Side-chain swaps in an antibody Fv against a response regulator

The target is a response regulator: MHPESRPHTCNLLLVEDQFDLANLMEQALQQEGDQVTHAYSVFDALELLDTRQFDGAVLDVELRDGVVFPVADRLAELGVPYLFVSAVYDQLVPARHRGAPFVAKPFHLEKLQRAVQHAISGSRATGSAGPDSSPRNQTPPRKTC

The starting Fv, numbered sequentially along each chain, with H: and L: marking its heavy and light residues: VH: QVQLQESGPGLVKPSETLSLTCTVSGFSRPSRMVHWVRQAPGKGLEWLGVILAPGYSYYNTPFTSRLTISVDTSKNQFSLKLSSVTAADTAVYYCARIEDSGLKHWGQGTLVTVSS VL: EIVLTQSPDFQSVTPKEKVTITCRASQSVRQFLHWYQQKPDQSPKLLIKHATELQSGIPSRFSGSGSGTDFTLTINSLEAEDAATYYCQQSQNKIMTFGQGTKLEIK

Here is the predicted structure of the unmutated complex.
Amino acid sequence: MHPESRPHTCNLLLVEDQFDLANLMEQALQQEGDQVTHAYSVFDALELLDTRQFDGAVLDVELRDGVVFPVADRLAELGVPYLFVSAVYDQLVPARHRGAPFVAKPFHLEKLQRAVQHAISGSRATGSAGPDSSPRNQTPPRKTC
Amino acid sequence: QVQLQESGPGLVKPSETLSLTCTVSGFSRPSRMVHWVRQAPGKGLEWLGVILAPGYSYYNTPFTSRLTISVDTSKNQFSLKLSSVTAADTAVYYCARIEDSGLKHWGQGTLVTVSS
Amino acid sequence: EIVLTQSPDFQSVTPKEKVTITCRASQSVRQFLHWYQQKPDQSPKLLIKHATELQSGIPSRFSGSGSGTDFTLTINSLEAEDAATYYCQQSQNKIMTFGQGTKLEIK
Repeated sequence: MHPESRPHTCNLLLVEDQFDLANLMEQALQQEGDQVTHAYSVFDALELLDTRQFDGAVLDVELRDGVVFPVADRLAELGVPYLFVSAVYDQLVPARHRGAPFVAKPFHLEKLQRAVQHAISGSRATGSAGPDSSPRNQTPPRKTC
Repeated sequence: QVQLQESGPGLVKPSETLSLTCTVSGFSRPSRMVHWVRQAPGKGLEWLGVILAPGYSYYNTPFTSRLTISVDTSKNQFSLKLSSVTAADTAVYYCARIEDSGLKHWGQGTLVTVSS
Repeated sequence: EIVLTQSPDFQSVTPKEKVTITCRASQSVRQFLHWYQQKPDQSPKLLIKHATELQSGIPSRFSGSGSGTDFTLTINSLEAEDAATYYCQQSQNKIMTFGQGTKLEIK
């Protein structure tokens, strides 16, 4: 059909400490036209969030320097949409972050790509991801970034 | 660009509390994360701890009972307090920030001497 | 705690020679090993991150290699200005640690 319907390029933060997996995830997201900045740790992610702006983030729940939730807290404060990637979801994710999309490990990269498209397209102006909110079932996805 | 500056008293008496401030500038947002590193005269670098956000700090194991790191984000001002000091705490104290995993940005350091 | 042991502690070197400094970790830090240069009365300066990634503005005579537990900093064709103390540092864990340092002096 027409090129004018292409998604906008997004600046994504990817937080993943396994180098090989991070490279595969980055490549998959770049194939969709997004720019990806990679952080290998909670500390690296927080430094990047202090100094740069992002349109969305993909967060591995478990990292070598702890769990990712301080990063998720900062993203929520900044109004930046995010999603989680993890083998363990319900027992680790605090209630305040359970509104965020989740991709279970192991996953196919296409599932990650779709989840990122939904999370970026589903962003709302307020950026709230609180557990008492139901932003995912209110409206169909739309382009953001 | 990014600048960090340590300040505080150069002399502290044994058993008292060492108190330092680090001011961070050169960022468009209020800074929330700073690392602290010290170096005793003639010795190597020793990582003390990090603050990630107000009320969220990690400390090197030997310091967990004596060290408090805090931040006032409205002033981009970080504080280090080390209680019950001895001569072994005499050192140059640095504040620093990571950039892409490495400690890229350092203050110039401030010497604190613990002496009666 | 991850202990980093550098070798040698001290080395007196001739300009234009190749210098090798090693860092051994007590357990794997994968590639989360960084190298710093510190000149007298100065703050440490990041040279290499992630074992091999040379920082912008650092001369190409510096290089790093290794992964896991064994790491090497190499200075090809030493310059007089490279006289300094060199530290390795790991960020594998929440608790970062430094090696004890390697002091290089010019003969």

Every structure and every effect on binding described here is predicted by computation, not measured.

Does swapping H:serine 31 to arginine give better affinity than the starting Fv has? No, predicted affinity is poorer. H:Ser31 only grazes the target's Asp50. Arginine might seem a natural partner for that acid, but the candidate has no reliable pose, so contacts cannot explain the loss. The start remains the parent sequence, the best design so far, on which each candidate is built.

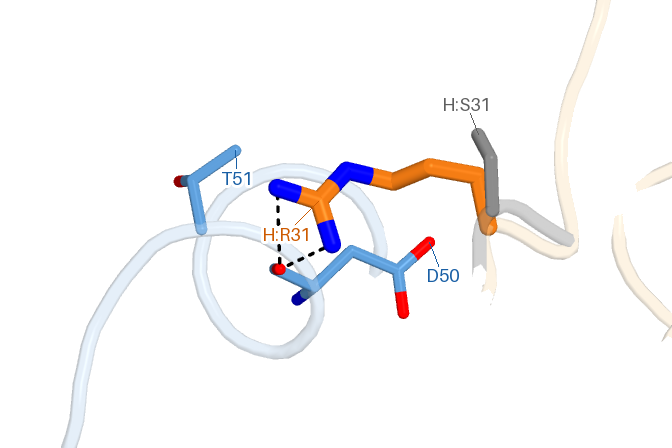
H:serine 31 to arginine near target Asp50 and Thr51, with the old side chain gray, the new one orange and target residues blue. Throughout, dashed lines are the polar contacts of just the one model drawn; the text goes by what most predictions agree on, which may be fewer bonds.

Swapping H:methionine 33 to tryptophan would impair recognition of the target: true? True, predicted recognition suffers, and the swap is dropped. H:Met33 nestles against the target's Phe43, Leu46 and Glu47. A rigid double ring may not fit where a flexible chain does, though the candidate's placement is uncertain.

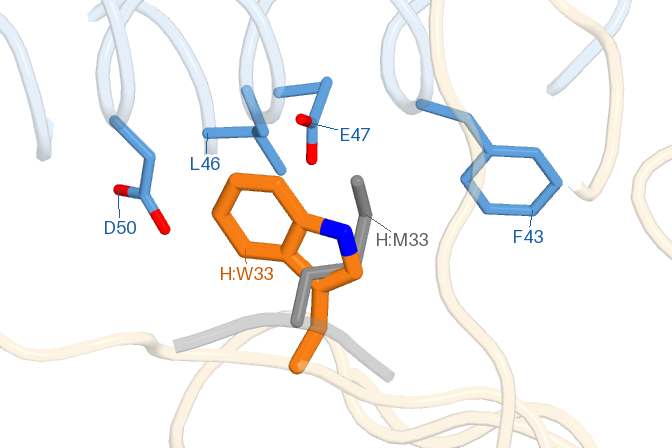
H:methionine 33 to tryptophan, with target Phe43, Leu46, Glu47 and Asp50.

Should H:tyrosine 58 to arginine be considered a downgrade from the parent sequence? Yes, a predicted downgrade, so tyrosine stays. H:Tyr58 rests on the target's Phe43. No dependable pose emerges with arginine, but a charged chain is plausibly a poorer cover for this hydrophobic spot than an aromatic ring.

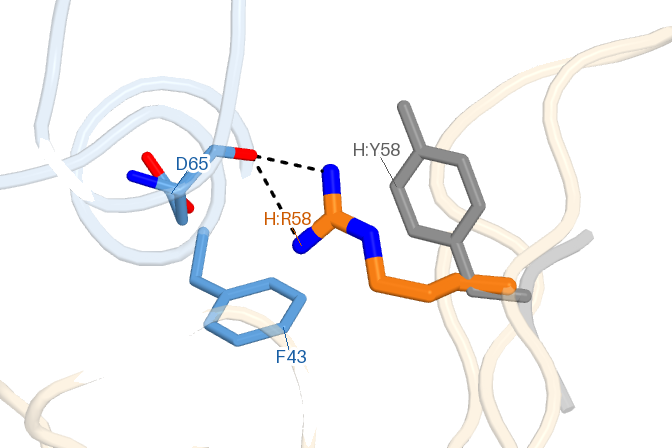
H:tyrosine 58 to arginine, with target Phe43 and Asp65.

Does H:serine 101 to threonine improve affinity? No, computed affinity drops, and serine is retained. H:Ser101 hydrogen-bonds to the target's Asp44 through both backbone and side chain. Threonine keeps the hydroxyl but adds a methyl group that may crowd this arrangement; the modelled complex is too uncertain to confirm it.

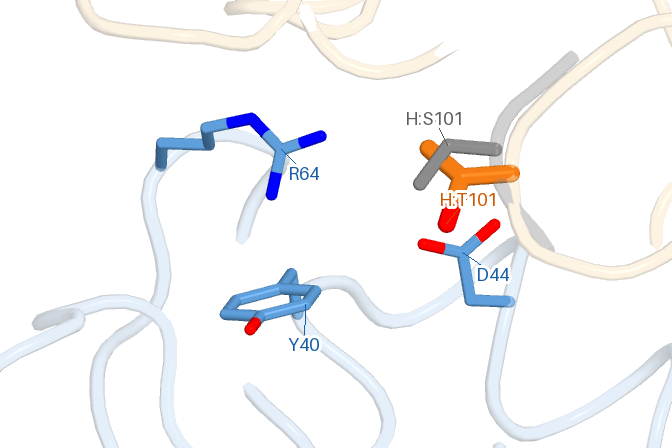
H:serine 101 to threonine, laid onto the parent's pose, with target Tyr40, Asp44 and Arg64.

Does H:phenylalanine 27 to leucine give better affinity than the parent sequence has? Yes, predicted affinity is better. H:Phe27 lies against the target's Thr51, whereas leucine only brushes Asp50 and Thr51. Next door, however, H:Ser28 gains a hydrogen bond to the Thr51 backbone, suggesting that the smaller side chain lets the loop settle more comfortably. This candidate becomes the parent sequence.

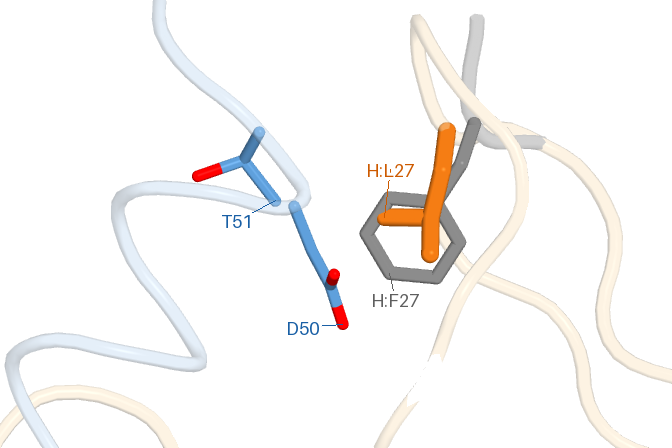
H:phenylalanine 27 to leucine, with target Asp50 and Thr51.

Is it true that L:lysine 94 to glycine would impair recognition? Yes, modelled recognition is impaired, so lysine stays. L:Lys94 leans on the target's Asp65, while glycine hardly reaches Phe43, Arg64 or Asp65. H:Tyr56 gains contact with target Pro70, but that apparently does not make up for the missing side chain or a looser loop.

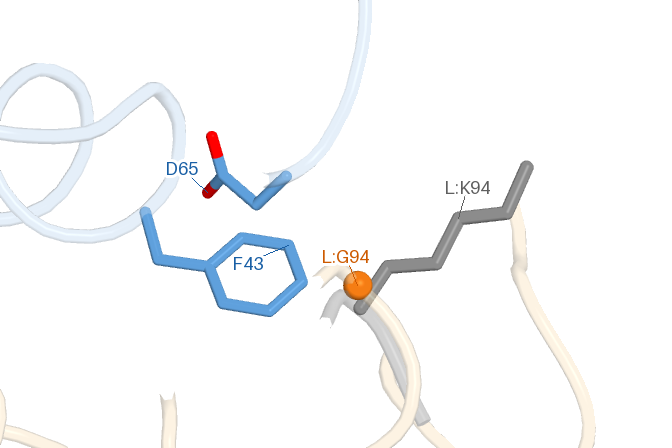
L:lysine 94 to glycine, with target Phe43 and Asp65.

Would H:tyrosine 58 to aspartate count as a downgrade? Yes, a large predicted downgrade, and it is discarded. The ring that met the target's Phe43 is gone, and the candidate cannot be placed with confidence. Since both charges fare badly here, the likely need is for an uncharged, aromatic surface.

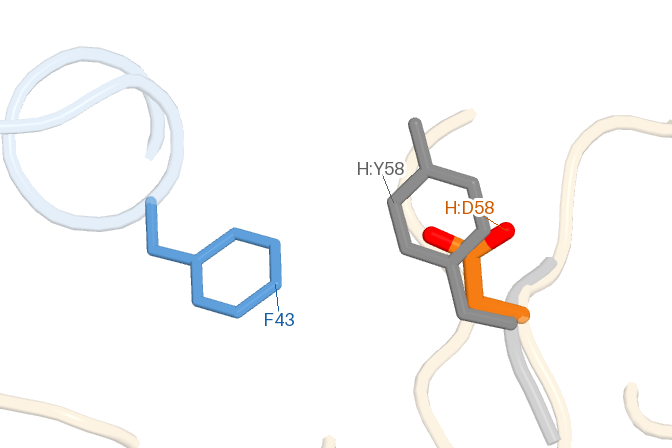
H:tyrosine 58 to aspartate, laid onto the parent's pose, with target Phe43.

Do H:serine 28 to proline and H:glycine 55 to glutamate together improve affinity? Yes, predicted affinity improves greatly, and both enter the parent sequence. H:Pro28 trades serine's hydrogen bond to the target's Thr51 backbone for close contact with that residue, and may stiffen the loop. H:Gly55 had no lasting contact; glutamate sits near target Asp73, a like charge that offers no obvious benefit. Elsewhere, the H:Pro30 backbone bonds to target Arg74, and H:Leu52 and H:Tyr56 meet Pro70. The H:Arg32 backbone loses its bond to Asp50, and L:Arg30 its salt bridge to Asp17. This candidate alone cannot divide the credit between the swaps.

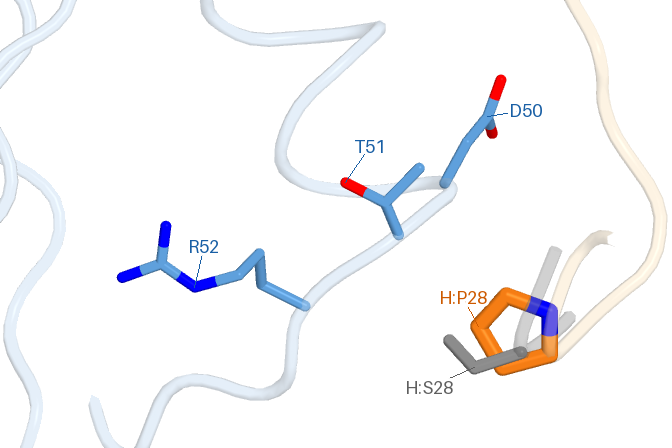
H:serine 28 to proline, with target Asp50, Thr51 and Arg52.

Does H:serine 31 to tyrosine give better affinity than this new parent? No, computed affinity is poorer, and serine stays. H:Ser31 now hydrogen-bonds to the target's Asp50. Tyrosine bonds to Glu47 instead and lies across both acids. H:Arg97 shifts its contacts toward Glu47 and H:Arg32 regains its bond to Asp50, but the links from H:Pro30 to Arg74 and H:Leu52 to Pro70 vanish. The bulky ring seems to gain contacts at its neighbours' expense.

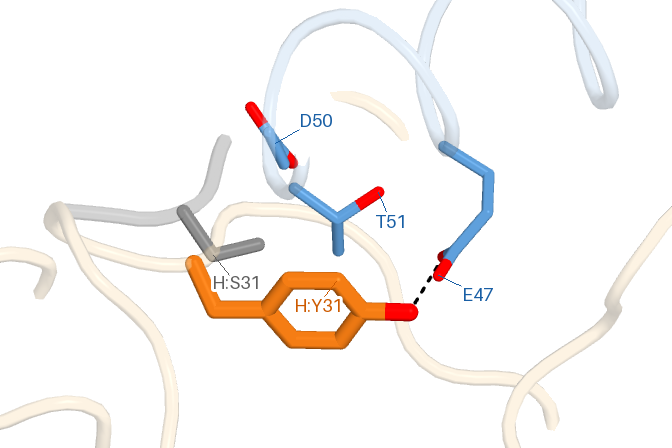
H:serine 31 to tyrosine, with target Glu47, Asp50 and Thr51.

Combining H:serine 31 to arginine with H:valine 50 to threonine would impair recognition: true? True, predicted recognition is severely impaired, and neither is kept. H:Arg31 gives up serine's bond to the target's Asp50 and, along with H:Arg97, forms a salt bridge to Glu47. H:Thr50 still meets target Phe43, but brings a polar group to it. H:Pro30 loses its bond to Arg74, and H:Met33 its contact with Leu46. Arginine already fared worse alone in an earlier parent, but threonine's share is unknown.

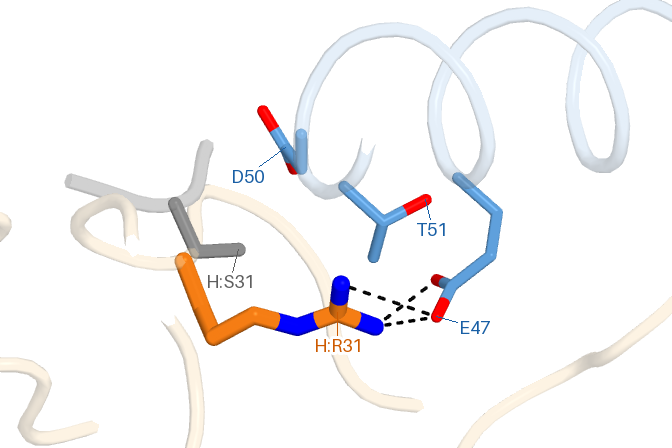
H:serine 31 to arginine, with target Glu47, Asp50 and Thr51.

Should H:leucine 27 to serine be regarded as a downgrade? Yes, a large one by prediction, so leucine remains. Both side chains merely skim the target's Asp50 and Thr51, yet with serine, H:Arg29, H:Ser31 and H:Arg97 all lose contacts with Asp50. Given that leucine also beats phenylalanine, a medium-sized hydrophobic residue probably supports the loop's shape best.

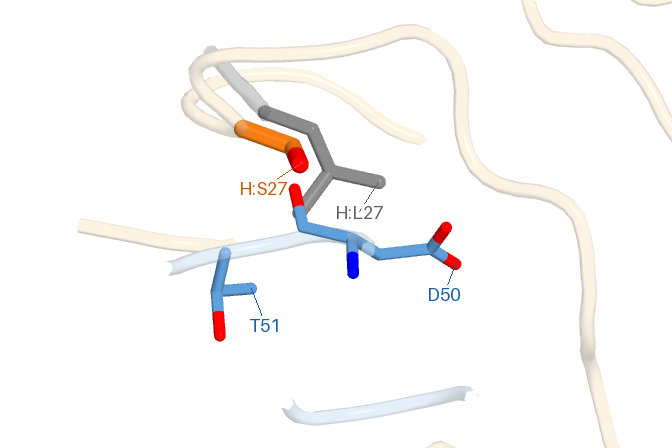
H:leucine 27 to serine, with target Asp50 and Thr51.

Does L:glutamine 31 to isoleucine improve affinity? Yes, modelled affinity improves, and isoleucine joins the parent sequence. Both residues sit against the target's Phe19, but a hydrocarbon presumably suits that ring better than a polar amide. L:Arg30 also comes to rest on Phe19, and H:Arg29 gains a hydrogen bond to the target's Asp50 backbone.

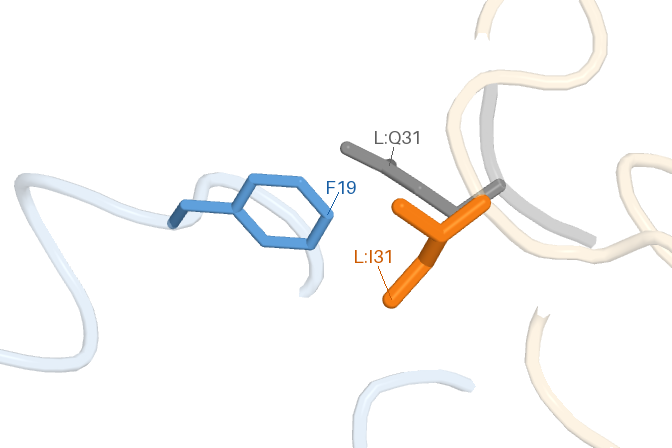
L:glutamine 31 to isoleucine, with target Phe19.

Is it true that returning H:proline 28 to serine would impair recognition? Yes, predicted recognition weakens, so proline stays. H:Pro28 presses on the target's Asp50 and Thr51. Serine bonds to the Asp50 backbone, but H:Arg29 loses its own bond there, and L:Arg30 leaves target Phe19. This isolates proline from the earlier pair and indicates that it contributes in its own right, perhaps through rigidity.

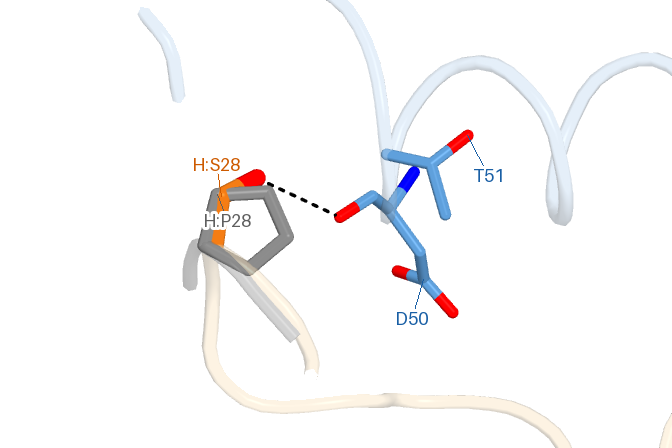
H:proline 28 to serine, with target Asp50 and Thr51.

Is L:methionine 96 to leucine a downgrade? No, it is predicted to be essentially a lateral move, and the parent sequence stands. L:Met96 sits snugly on the target's Phe43, which leucine scarcely reaches, and H:Ile98 loses contact with target Asp44 and Glu47. The contacts do not explain why these losses cost so little.

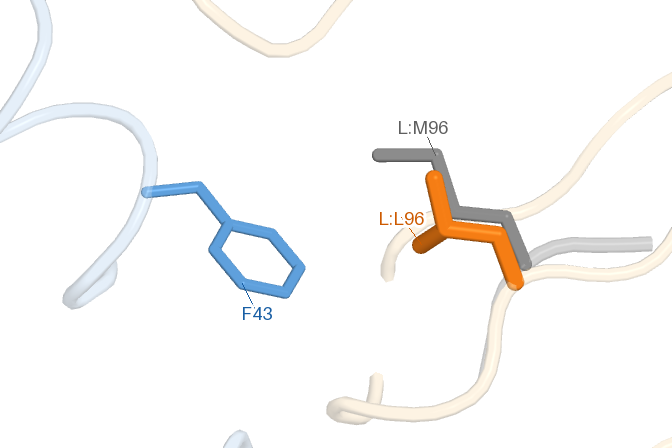
L:methionine 96 to leucine, with target Phe43.

Do H:arginine 29 to serine and H:isoleucine 98 to methionine together improve affinity? No, computed affinity drops sharply, and both are rejected. H:Arg29 hydrogen-bonds to the target backbone at Leu49, Asp50 and Arg52, while the short serine makes only glancing contact. H:Ile98 covers target Phe43, Asp44 and Glu47; methionine keeps just Phe43. H:His35 also loses Phe43, although H:Glu99 picks up Glu47. Either swap, or both, could be responsible.

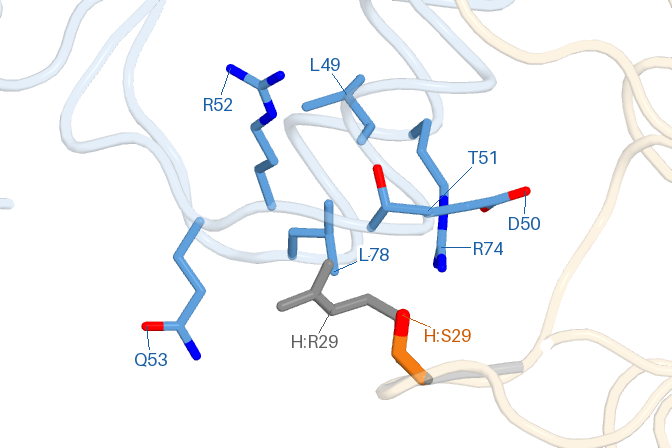
H:arginine 29 to serine, with target residues including Leu49, Asp50, Arg52 and Arg74.

Does H:glutamate 55 to valine give better affinity than the parent sequence has? No, predicted affinity is poorer, and glutamate stays. Valine removes the like-charge pairing with the target's Asp73 but finds no stable contact. H:Arg32 regains its backbone bond to Asp50, while H:Pro30 loses its bond to target Arg74 and H:Arg29 moves near that positive charge. Glutamate may help indirectly, as its own contacts do not explain its advantage.

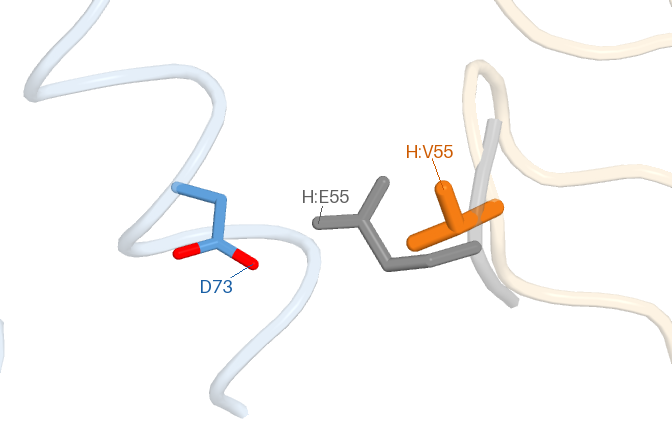
H:glutamate 55 to valine, with target Asp73.

Swapping L:arginine 30 to glutamate would impair recognition: true? Not true; predicted recognition stays about steady, and the parent sequence is unchanged. L:Arg30 bonds to the target's Asp17 backbone and touches Phe19, but lies near the positive Arg64. Glutamate exchanges those contacts for a salt bridge to Arg64, which also gains a hydrogen bond with L:Gln92. Gains and losses appear to cancel.

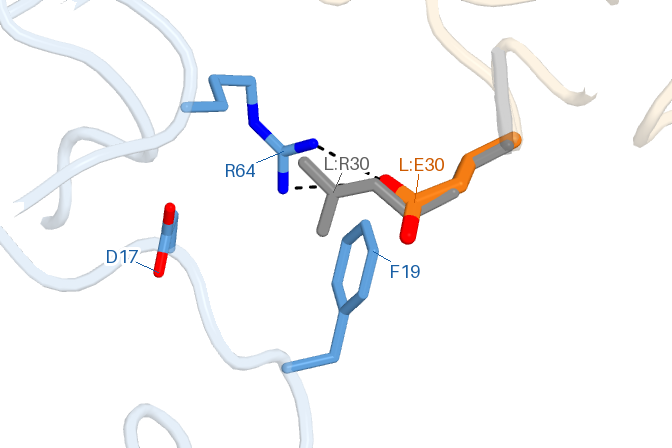
L:arginine 30 to glutamate, with target Asp17, Phe19 and Arg64.

The best design overall carries H:Leu27, H:Pro28, H:Glu55 and L:Ile31, and is predicted to bind far better than the start: VH: QVQLQESGPGLVKPSETLSLTCTVSGLPRPSRMVHWVRQAPGKGLEWLGVILAPEYSYYNTPFTSRLTISVDTSKNQFSLKLSSVTAADTAVYYCARIEDSGLKHWGQGTLVTVSS VL: EIVLTQSPDFQSVTPKEKVTITCRASQSVRIFLHWYQQKPDQSPKLLIKHATELQSGIPSRFSGSGSGTDFTLTINSLEAEDAATYYCQQSQNKIMTFGQGTKLEIK

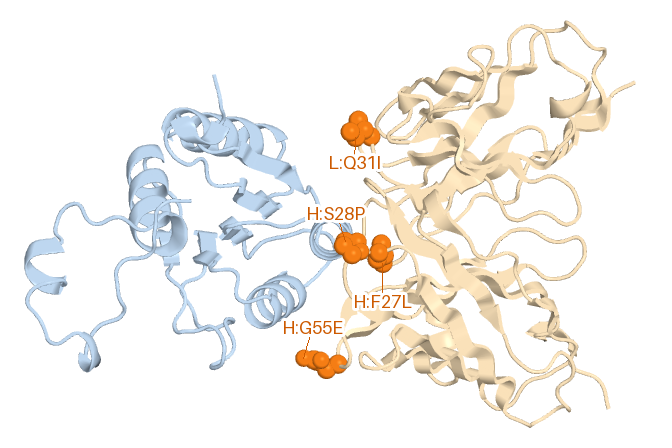
The whole final complex, with the target pale blue, the binder pale orange and side chains that differ from the start as orange spheres.

Against this target, the predictions favor hydrophobic cover for its exposed phenylalanines. Phe43 is surrounded by H:Met33, H:His35, H:Val50, H:Leu52, H:Tyr58, H:Ile98 and L:Met96, where leucine is also tolerated. Phe19 is met by L:Phe32 and L:Ile31, with isoleucine preferred to glutamine.

The target's polar groups appear to want well-placed partners: small serines at H:101 and H:31 for Asp44 and Asp50, salt bridges from H:Arg97 to Asp50 and H:Arg32 to Glu77, and the long H:Arg29 for the backbone around Asp50. The predictions also favor a medium hydrophobic residue at H:27 and proline at H:28, probably for loop shape, along with glutamate over valine at H:55. Either charge serves at L:30.

They argue against extra bulk at H:31, H:33 or H:101, charge at H:58, serine at H:27 and glycine at L:94. A new hydrogen bond or salt bridge is no assurance of better predicted binding when neighbouring contacts are lost along with it.